# Substitutions in a nanobody designed against an SCP2 domain-containing protein

The target is an SCP2 domain-containing protein from Actinomycetota.

Target sequence: MASVDECRQALHDLAARLDANAETRGKLDLDRTLACRVTDLGTAFHARLTGGRLVDITDGDDPKAKIALTAASDDLIALVTGKLDVTKAVASRQVSIKANPFDLLKLRKLL

Starting nanobody binder, numbered sequentially along the chain: EVQLVESGGGLVQAGGSLRLSCVASGIIISNQVLAWYRQPPGNERDWVATIFLALIQYADSVKGRFTVSRDNAKNTLYLQMNSLEPEDTATYYCWDADRQIWGQGTLVTVSS

Predicted starting complex, target first:
Amino acid sequence: MASVDECRQALHDLAARLDANAETRGKLDLDRTLACRVTDLGTAFHARLTGGRLVDITDGDDPKAKIALTAASDDLIALVTGKLDVTKAVASRQVSIKANPFDLLKLRKLL
Amino acid sequence: EVQLVESGGGLVQAGGSLRLSCVASGIIISNQVLAWYRQPPGNERDWVATIFLALIQYADSVKGRFTVSRDNAKNTLYLQMNSLEPEDTATYYCWDADRQIWGQGTLVTVSS
């Protein structure tokens, strides 16, 4: 079980990687509110995915977010750091994603 | 070529049930993002359900009444529709997000 600080840092590290990678930003042509819910910690984060960047990472849930990702702390970190394959994570129910089909396709390419 | 072919539509009375099938050829659908949409007469296509591996999502209007499933051995996507209402009358389409292809559609008419 990871800490809330470790989850927050992993999200900021992902944001930094998106800022540094123009090719990846081109694949994420979404402008969406995002929530990330961490089941074993009972906490959440929210942010905005816009212009291929992840910005405004903030503690707390956004219940109206257009994209929602739900996972345990260790799985969240593994997913956003590339150590957990998103297809495997969805198949094994380690991660649940709420998104329309177009957004889901683009998120799959990110991860 | 890649094709999706829907079947199973027809006329049914309110409260009835139908099961729609979408048979895929030219692709293996097991890892695809797949969806059901419907287009009521004179209206836009509306999202109904999505399936991606273990991930399943439904529109609020059909939740609890419709069930999406997939048979990988038959390369077929299903939509089980129960407790049908006249408002469910539409042409139903399956859609593969990865290939961005639609089937031809199957008409469901629910009479009151």

All structures and effects on binding described here are computational predictions, not measurements.

## W95I and A97V

In the binder's CDR3, Trp95 rests against target Pro101 and Phe102, while Ala97 only grazes target Pro101 and Leu105. Were the binder to take on W95I and A97V, the predicted result would be a large improvement in binding. Ile95 keeps the Phe102 contact, and Val97 engages all three target residues. The two branched side chains probably fit this hydrophobic helix better than one bulky and one small residue, although their contributions are not separated. This mutant becomes the parent sequence.

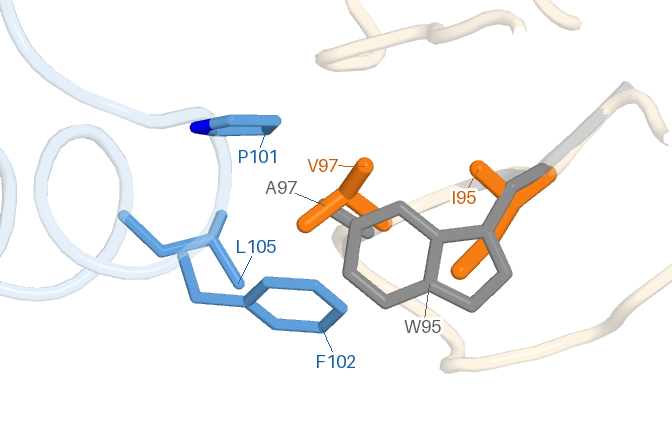
W95I and A97V beside target Pro101, Phe102 and Leu105, with old side chains in gray, new ones in orange and target residues in blue. The close-ups each come from a single predicted structure, whose polar contacts are dashed; the description keeps to bonds found in a majority of the models.

## D98E

Binder Asp98, in CDR3, contacts target Leu105 and forms a salt bridge with target Arg108. The predicted effect of D98E is strongly unfavorable. Glu98 keeps both interactions, and binder Gln57 gains a contact with target Lys98, so the contacts do not explain the loss. The parent sequence is retained.

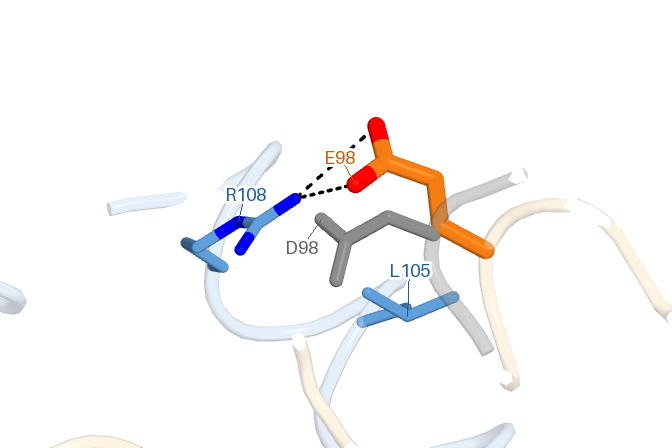
D98E with target Leu105 and Arg108.

## N31G, T50S, L55P and D98Y

Binder Asn31 (CDR1) lies at the edge of target Arg108, and Thr50 (CDR2) brushes target Pro101 and Leu104. Binder Leu55 (CDR2) sits against target Ile97 and Leu104, and Asp98 pairs with Arg108. The computed outcome for N31G, T50S, L55P and D98Y, relative to the parent sequence, is a large loss. The mutant has no reliably modelled binding position and is discarded. Removing an acidic group and constraining CDR2 with proline are both plausible causes.

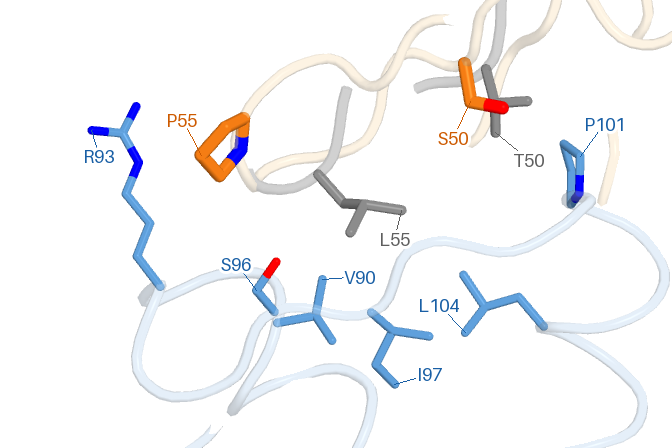
L55P and T50S near target Val90, Ile97, Pro101 and Leu104.

## I56T, Q57N, I95W and V97A

In CDR2, binder Ile56 has no consistent target contact, and Gln57 hydrogen-bonds to the backbone of target Ala99. Binder Ile95 and Val97 together cover target Pro101, Phe102 and Leu105. Should I56T, Q57N, I95W and V97A be adopted, the target is expected to be held much more weakly. Thr56 stays off the interface, while Asn57 bonds to the backbone of target Ile97 and contacts target Lys98. Binder Asn31 gains a backbone hydrogen bond to target Arg108. The return to the starting CDR3 residues, with Ala97 again making scant contact, probably outweighs these additions. The parent sequence stands.

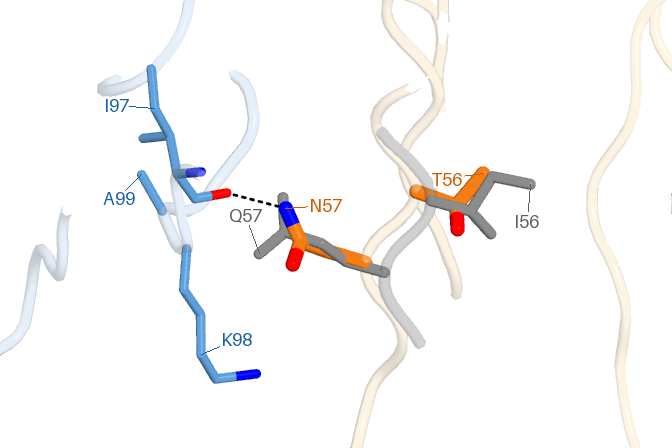
Q57N and I56T with target Ile97, Lys98 and Ala99.

## N31D and L55F

Binder Asn31 is in marginal contact with target Arg108, and Leu55 lies against target Ile97 and Leu104. Predicted binding strength for the N31D and L55F mutant is far lower than for the parent sequence. No dependable complex emerges, and the mutant is dropped. A rigid ring may fit poorly in the space that leucine occupies, but an effect of Asp31 cannot be excluded.

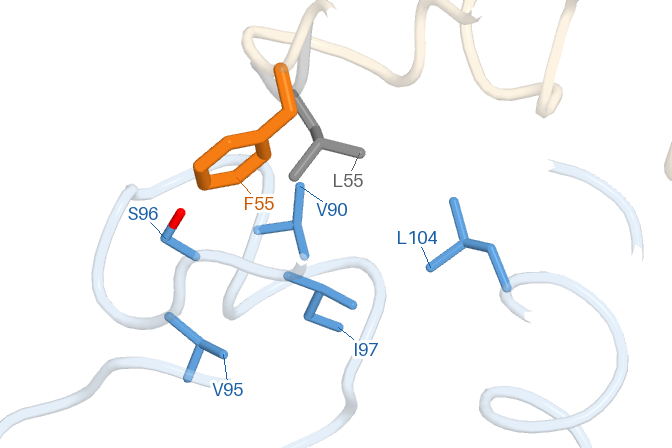
L55F among target Val90, Ser96, Ile97 and Leu104.

## I56T, Q57L, I95W and V97A

This mutant combines I56T, outside the interface, with Q57L, at the binder's hydrogen bond to target Ala99, and I95W and V97A, at the contacts around target Phe102. It is classified computationally as strongly affinity-reducing. Leu57 touches target Lys98, but its side chain cannot hydrogen-bond. Trp95 regains target Pro101, binder Asn31 again bonds to target Arg108, and Ala97 only skims target Leu105. A large loss with either Asn57 or Leu57 points to the shared substitutions, most likely the CDR3 pair. None is kept.

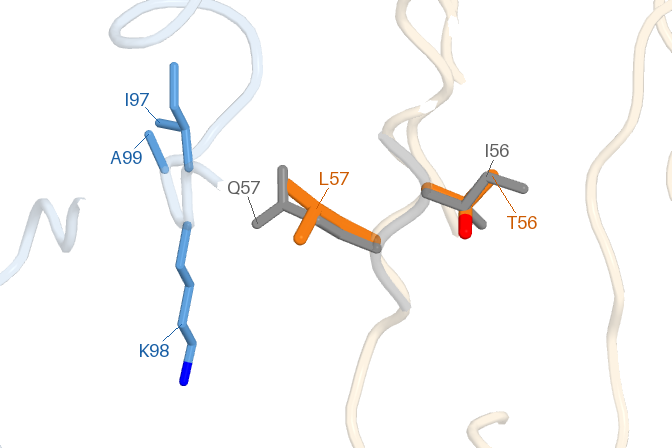
Q57L and I56T with target Ile97, Lys98 and Ala99.

## T50V, F52V, L55P and V97I

In the binder's CDR2, Thr50 lightly contacts target Pro101 and Leu104, Phe52 meets Val90, Leu104 and Arg108, and Leu55 meets Ile97 and Leu104. Binder Val97 sits against target Pro101, Phe102 and Leu105. Introducing T50V, F52V, L55P and V97I would result in a large predicted loss of binding. The mutant cannot be placed on the target with confidence. Loss of the aromatic ring and the proline substitution could each undermine CDR2 packing, though neither is tested alone. The parent sequence is unchanged.

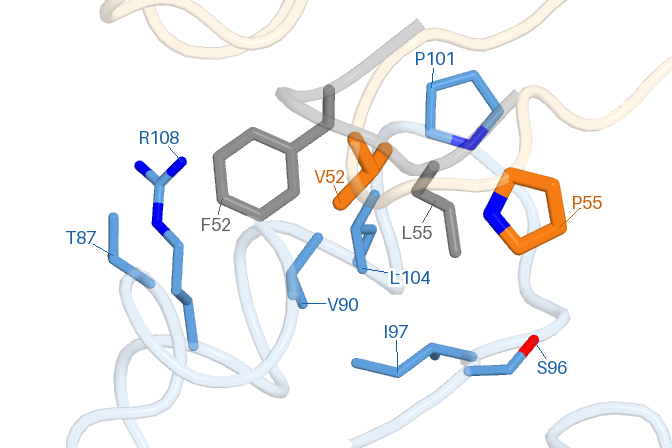
F52V and L55P, superimposed on the parent's pose, near target Val90, Ile97, Leu104 and Arg108.

## V33E

Binder Val33, in CDR1, contacts target Pro101 and Leu104. The computed effect of V33E is strongly unfavorable, and the binding position becomes uncertain. With the neighboring binder residues as they are in this parent sequence, a carboxylate may be unable to compensate for the hydrophobic contact it replaces. The substitution is not adopted here.

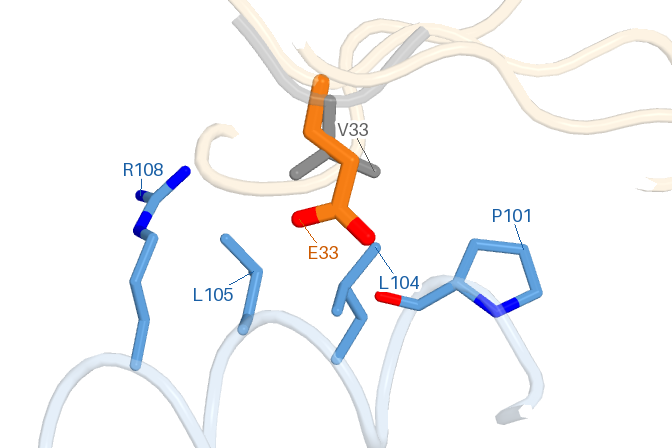
V33E, superimposed on the parent's pose, with target Pro101, Leu104, Leu105 and Arg108.

## F52W

Binder Phe52 lies against the helical target residues Val90, Leu104 and Arg108. The predicted binding outcome for F52W, compared with the parent sequence, is a gain. Trp52 preserves these contacts and adds target Thr87, suggesting that the larger ring covers more of the available surface. This mutant becomes the parent sequence.

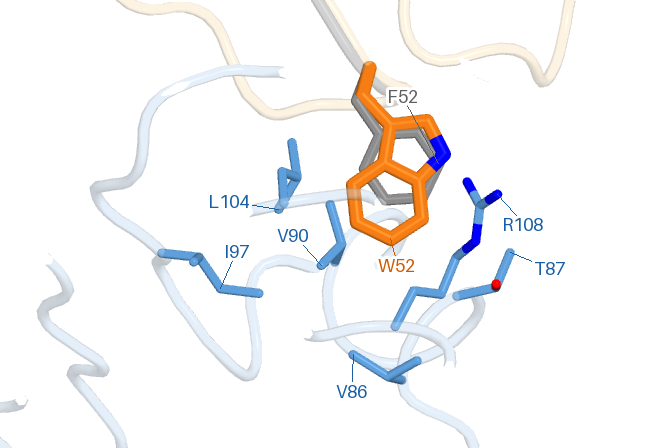
F52W among target Thr87, Val90, Leu104 and Arg108.

## V33E, T50L, Q57N and D98E

Binder Val33 contacts target Pro101 and Leu104, which Thr50 only brushes. Binder Gln57 bonds to the backbone of target Ala99, and Asp98 contacts target Leu105 and pairs with Arg108. Should V33E, T50L, Q57N and D98E be adopted, the target is predicted to be held more tightly.

Glu33 keeps the Leu104 contact, and both Glu33 and Glu98 form salt bridges with Arg108. Leu50 fits against target Asn100, Pro101 and Leu104. Asn57 bonds to the backbone of target Ile97 and Ala99 and touches target Lys98. Elsewhere in the binder, Trp47 reaches Asn100 and Tyr58 makes a backbone hydrogen bond with Lys98, although Lys63 brings a like charge close to that lysine.

V33E and D98E were each unfavorable alone in an earlier parent sequence, so context evidently matters. Leu50 may take over the hydrophobic role of Val33, freeing position 33 to pair with the arginine. All four substitutions are carried forward.

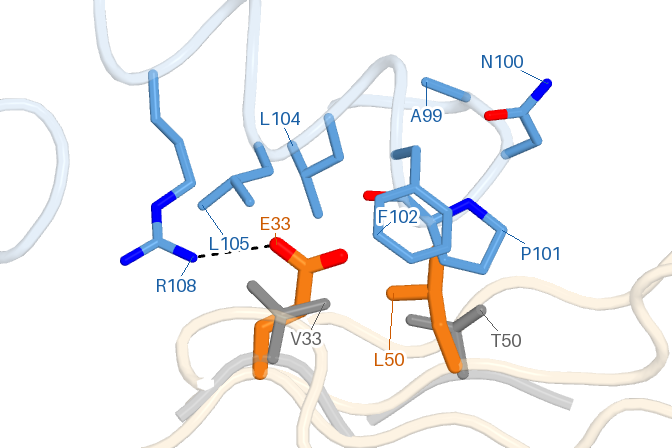
V33E and T50L with target Asn100, Pro101, Leu104 and Arg108.

## N57Y

Binder Asn57 hydrogen-bonds to the backbone of target Ile97 and Ala99 and contacts Lys98. Modelled binding strength for the N57Y mutant is far below that of the parent sequence, and no trustworthy arrangement of the complex is found. Tyrosine is probably too bulky and lacks the amide that suits this exposed stretch of backbone. Asn57 is retained.

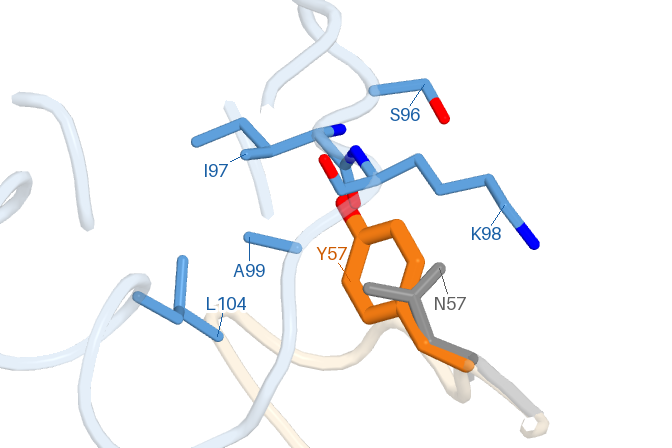
N57Y, superimposed on the parent's pose, with target Ile97, Lys98 and Ala99.

## L55W

Binder Leu55 spans Ile97, on a target strand, and Leu104, on a target helix. L55W is predicted to be strongly affinity-reducing. Trp55 contacts target Val90, Ser96 and Ile97 and bonds to the Ile97 backbone, but no longer reaches Leu104. Binder Glu33 gains target Pro101, while binder Leu50, Leu53 and Ala54 lose target Asn100, Val90 and Arg93, respectively. The large ring appears to displace the surrounding loop, and Leu55 is kept.

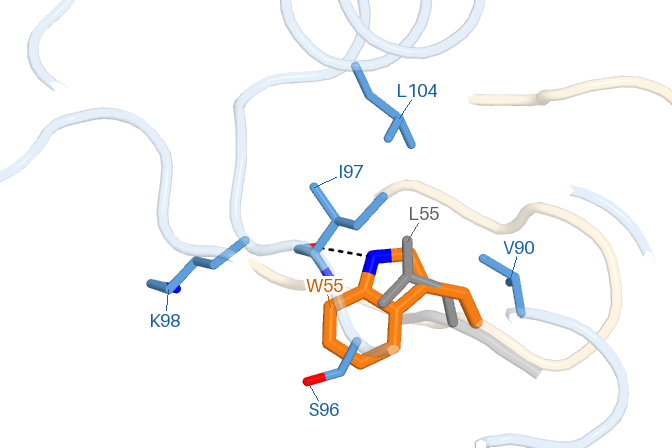
L55W among target Val90, Ser96, Ile97 and Leu104.

## A35Q, L50T, L53S and N57T

Binder Ala35 (CDR1) and Leu50 both touch target Pro101, Leu53 (CDR2) covers target Thr87, Val90 and Ala91, and Asn57 bonds to the target backbone. Were the binder to acquire A35Q, L50T, L53S and N57T, the expected result would be a large loss of binding. The mutant has no well-defined position on the target. Making three nonpolar contact residues polar while removing the amide probably weakens several parts of the interface at once. The parent sequence stands.

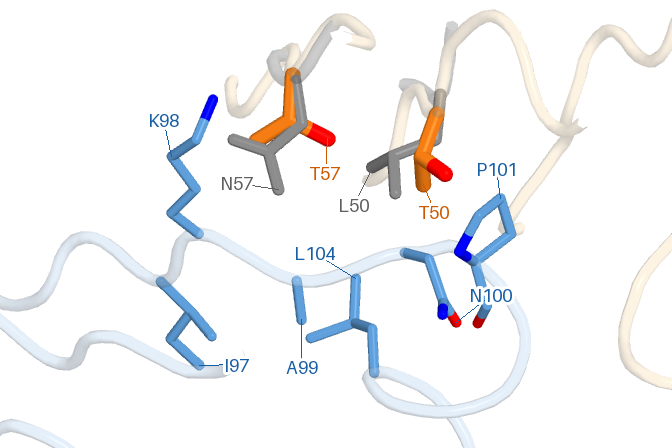
L50T and N57T, superimposed on the parent's pose, near target Ile97, Ala99, Pro101 and Leu104.

## E98D

Binder Glu98 lies against target Arg108 and forms a salt bridge with it. The predicted effect of E98D is strongly unfavorable, with no reliable model of the complex. Aspartate was preferred when the binder carried Val33, so the longer side chain may be needed specifically in the present setting, where Glu33 shares the arginine. Glu98 is retained.

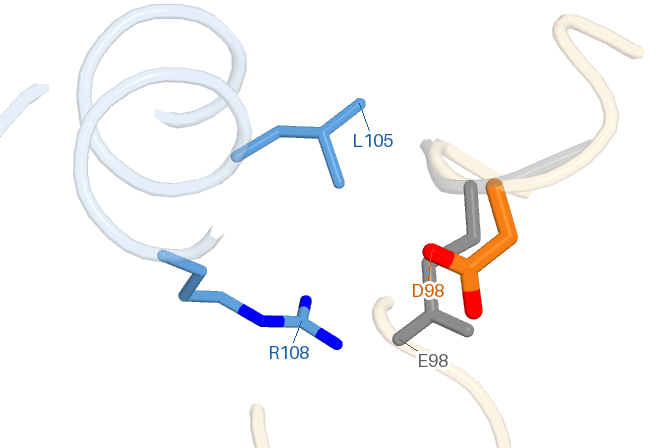
E98D, superimposed on the parent's pose, with target Leu105 and Arg108.

## L55M and Y58F

In CDR2, binder Leu55 contacts target Ile97 and Leu104, and Tyr58 makes a backbone hydrogen bond with target Lys98. The computed outcome for L55M and Y58F, against the parent sequence, is a loss. Met55 keeps both contacts and adds target Val90, but Phe58 only grazes Lys98, and binder Ile95 loses target Phe102. A subtle shift of the binder may be responsible, and either substitution could cause it. Neither is kept.

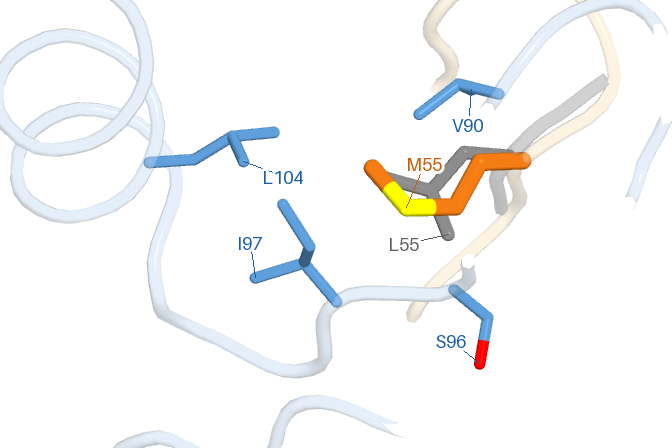
L55M among target Val90, Ser96, Ile97 and Leu104.

## E33V, L50T, V97A and E98D

Binder Glu33 and Glu98 pair with target Arg108, while Leu50 and Val97 flank target Pro101. Should E33V, L50T, V97A and E98D be adopted, the target is expected to be held more weakly. Val33 contacts target Pro101, Leu104 and Leu105, and Asp98 keeps a salt bridge. However, Thr50 retains only Pro101, Ala97 retains only Phe102, and binder Asn57 loses its bond to target Ala99. Binder Trp52 and Leu55 also trade some contacts. The loss is milder than with E98D alone, consistent with Asp98 being better suited to Val33 than to Glu33. The parent sequence is retained.

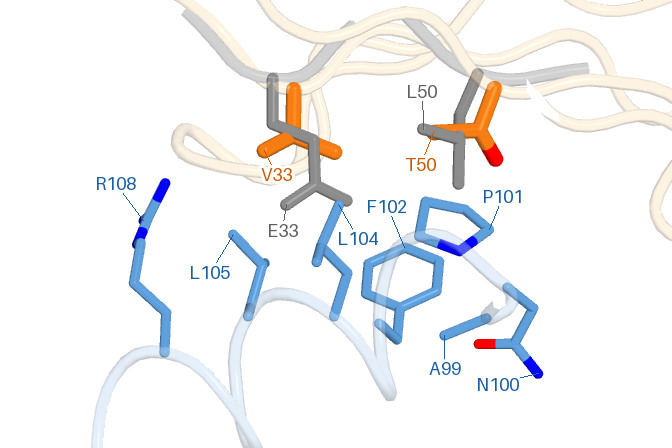
E33V and L50T with target Pro101, Leu104, Leu105 and Arg108.

## W52E, A54S, Y58F and I95D

Binder Trp52 covers target Val86, Thr87, Val90 and Arg108, and Ala54 touches target Ala91 and Arg93. Binder Tyr58 bonds to target Lys98, and Ile95 meets target Phe102. Predicted binding strength for the W52E, A54S, Y58F and I95D mutant is far lower than for the parent sequence. Its placement on the target is unresolved, and it is discarded. Putting carboxylates against two largely nonpolar surfaces is the likeliest cause.

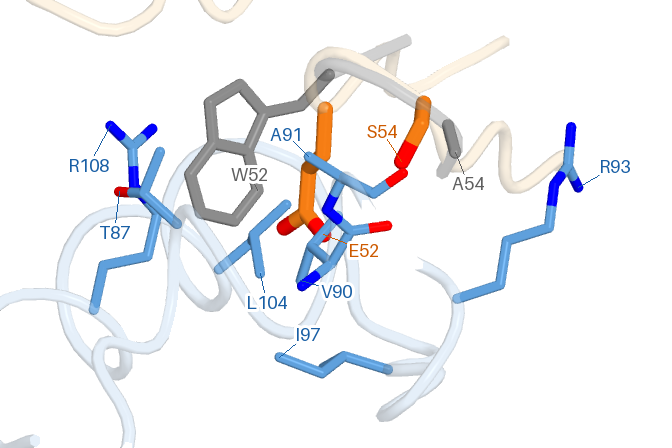
W52E and A54S, superimposed on the parent's pose, near target Thr87, Val90, Ala91, Arg93 and Arg108.

## Best design and requirements of the target

The best design carries V33E, T50L, F52W, Q57N, W95I, A97V and D98E. Its interface is modelled with confidence, and it is predicted to bind far better than the starting nanobody.

Final sequence: EVQLVESGGGLVQAGGSLRLSCVASGIIISNQELAWYRQPPGNERDWVALIWLALINYADSVKGRFTVSRDNAKNTLYLQMNSLEPEDTATYYCIDVERQIWGQGTLVTVSS

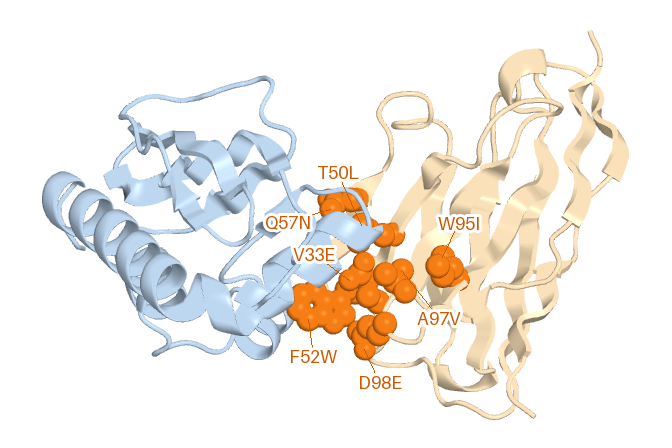
The final complex, with the target in pale blue, the binder in pale orange and side chains that differ from the start as orange spheres.

The predictions favor close hydrophobic coverage of the target helix bearing Pro101, Phe102, Leu104 and Leu105. Binder Leu50, Ile95 and Val97 supply this with medium-sized aliphatic side chains, supported by Ala35 and the framework aromatics Tyr37, Trp47 and Trp102. The target helix bearing Thr87 and Val90 suits a large aromatic at binder position 52, with Leu53 and Ala54 alongside. Leucine is favored at binder position 55, between target Ile97 and Leu104, where every mutant carrying a replacement fares worse.

The polar contacts lie around this core. The backbone of target Ile97 and Ala99 suits a small amide at binder position 57, and target Lys98 pairs with binder Tyr58 and Asp60. Target Arg108 favors acidic partners at binder positions 33 and 98, but the two glutamates are beneficial only as part of a set that includes Leu50 and Asn57.

The predictions argue against large rings at binder positions 55 and 57 and against changing position 33 or 98 in isolation. Less directly, since the evidence comes from combined substitutions, they also disfavor proline at position 55 and small, polar or charged replacements at positions 52, 53 and 95.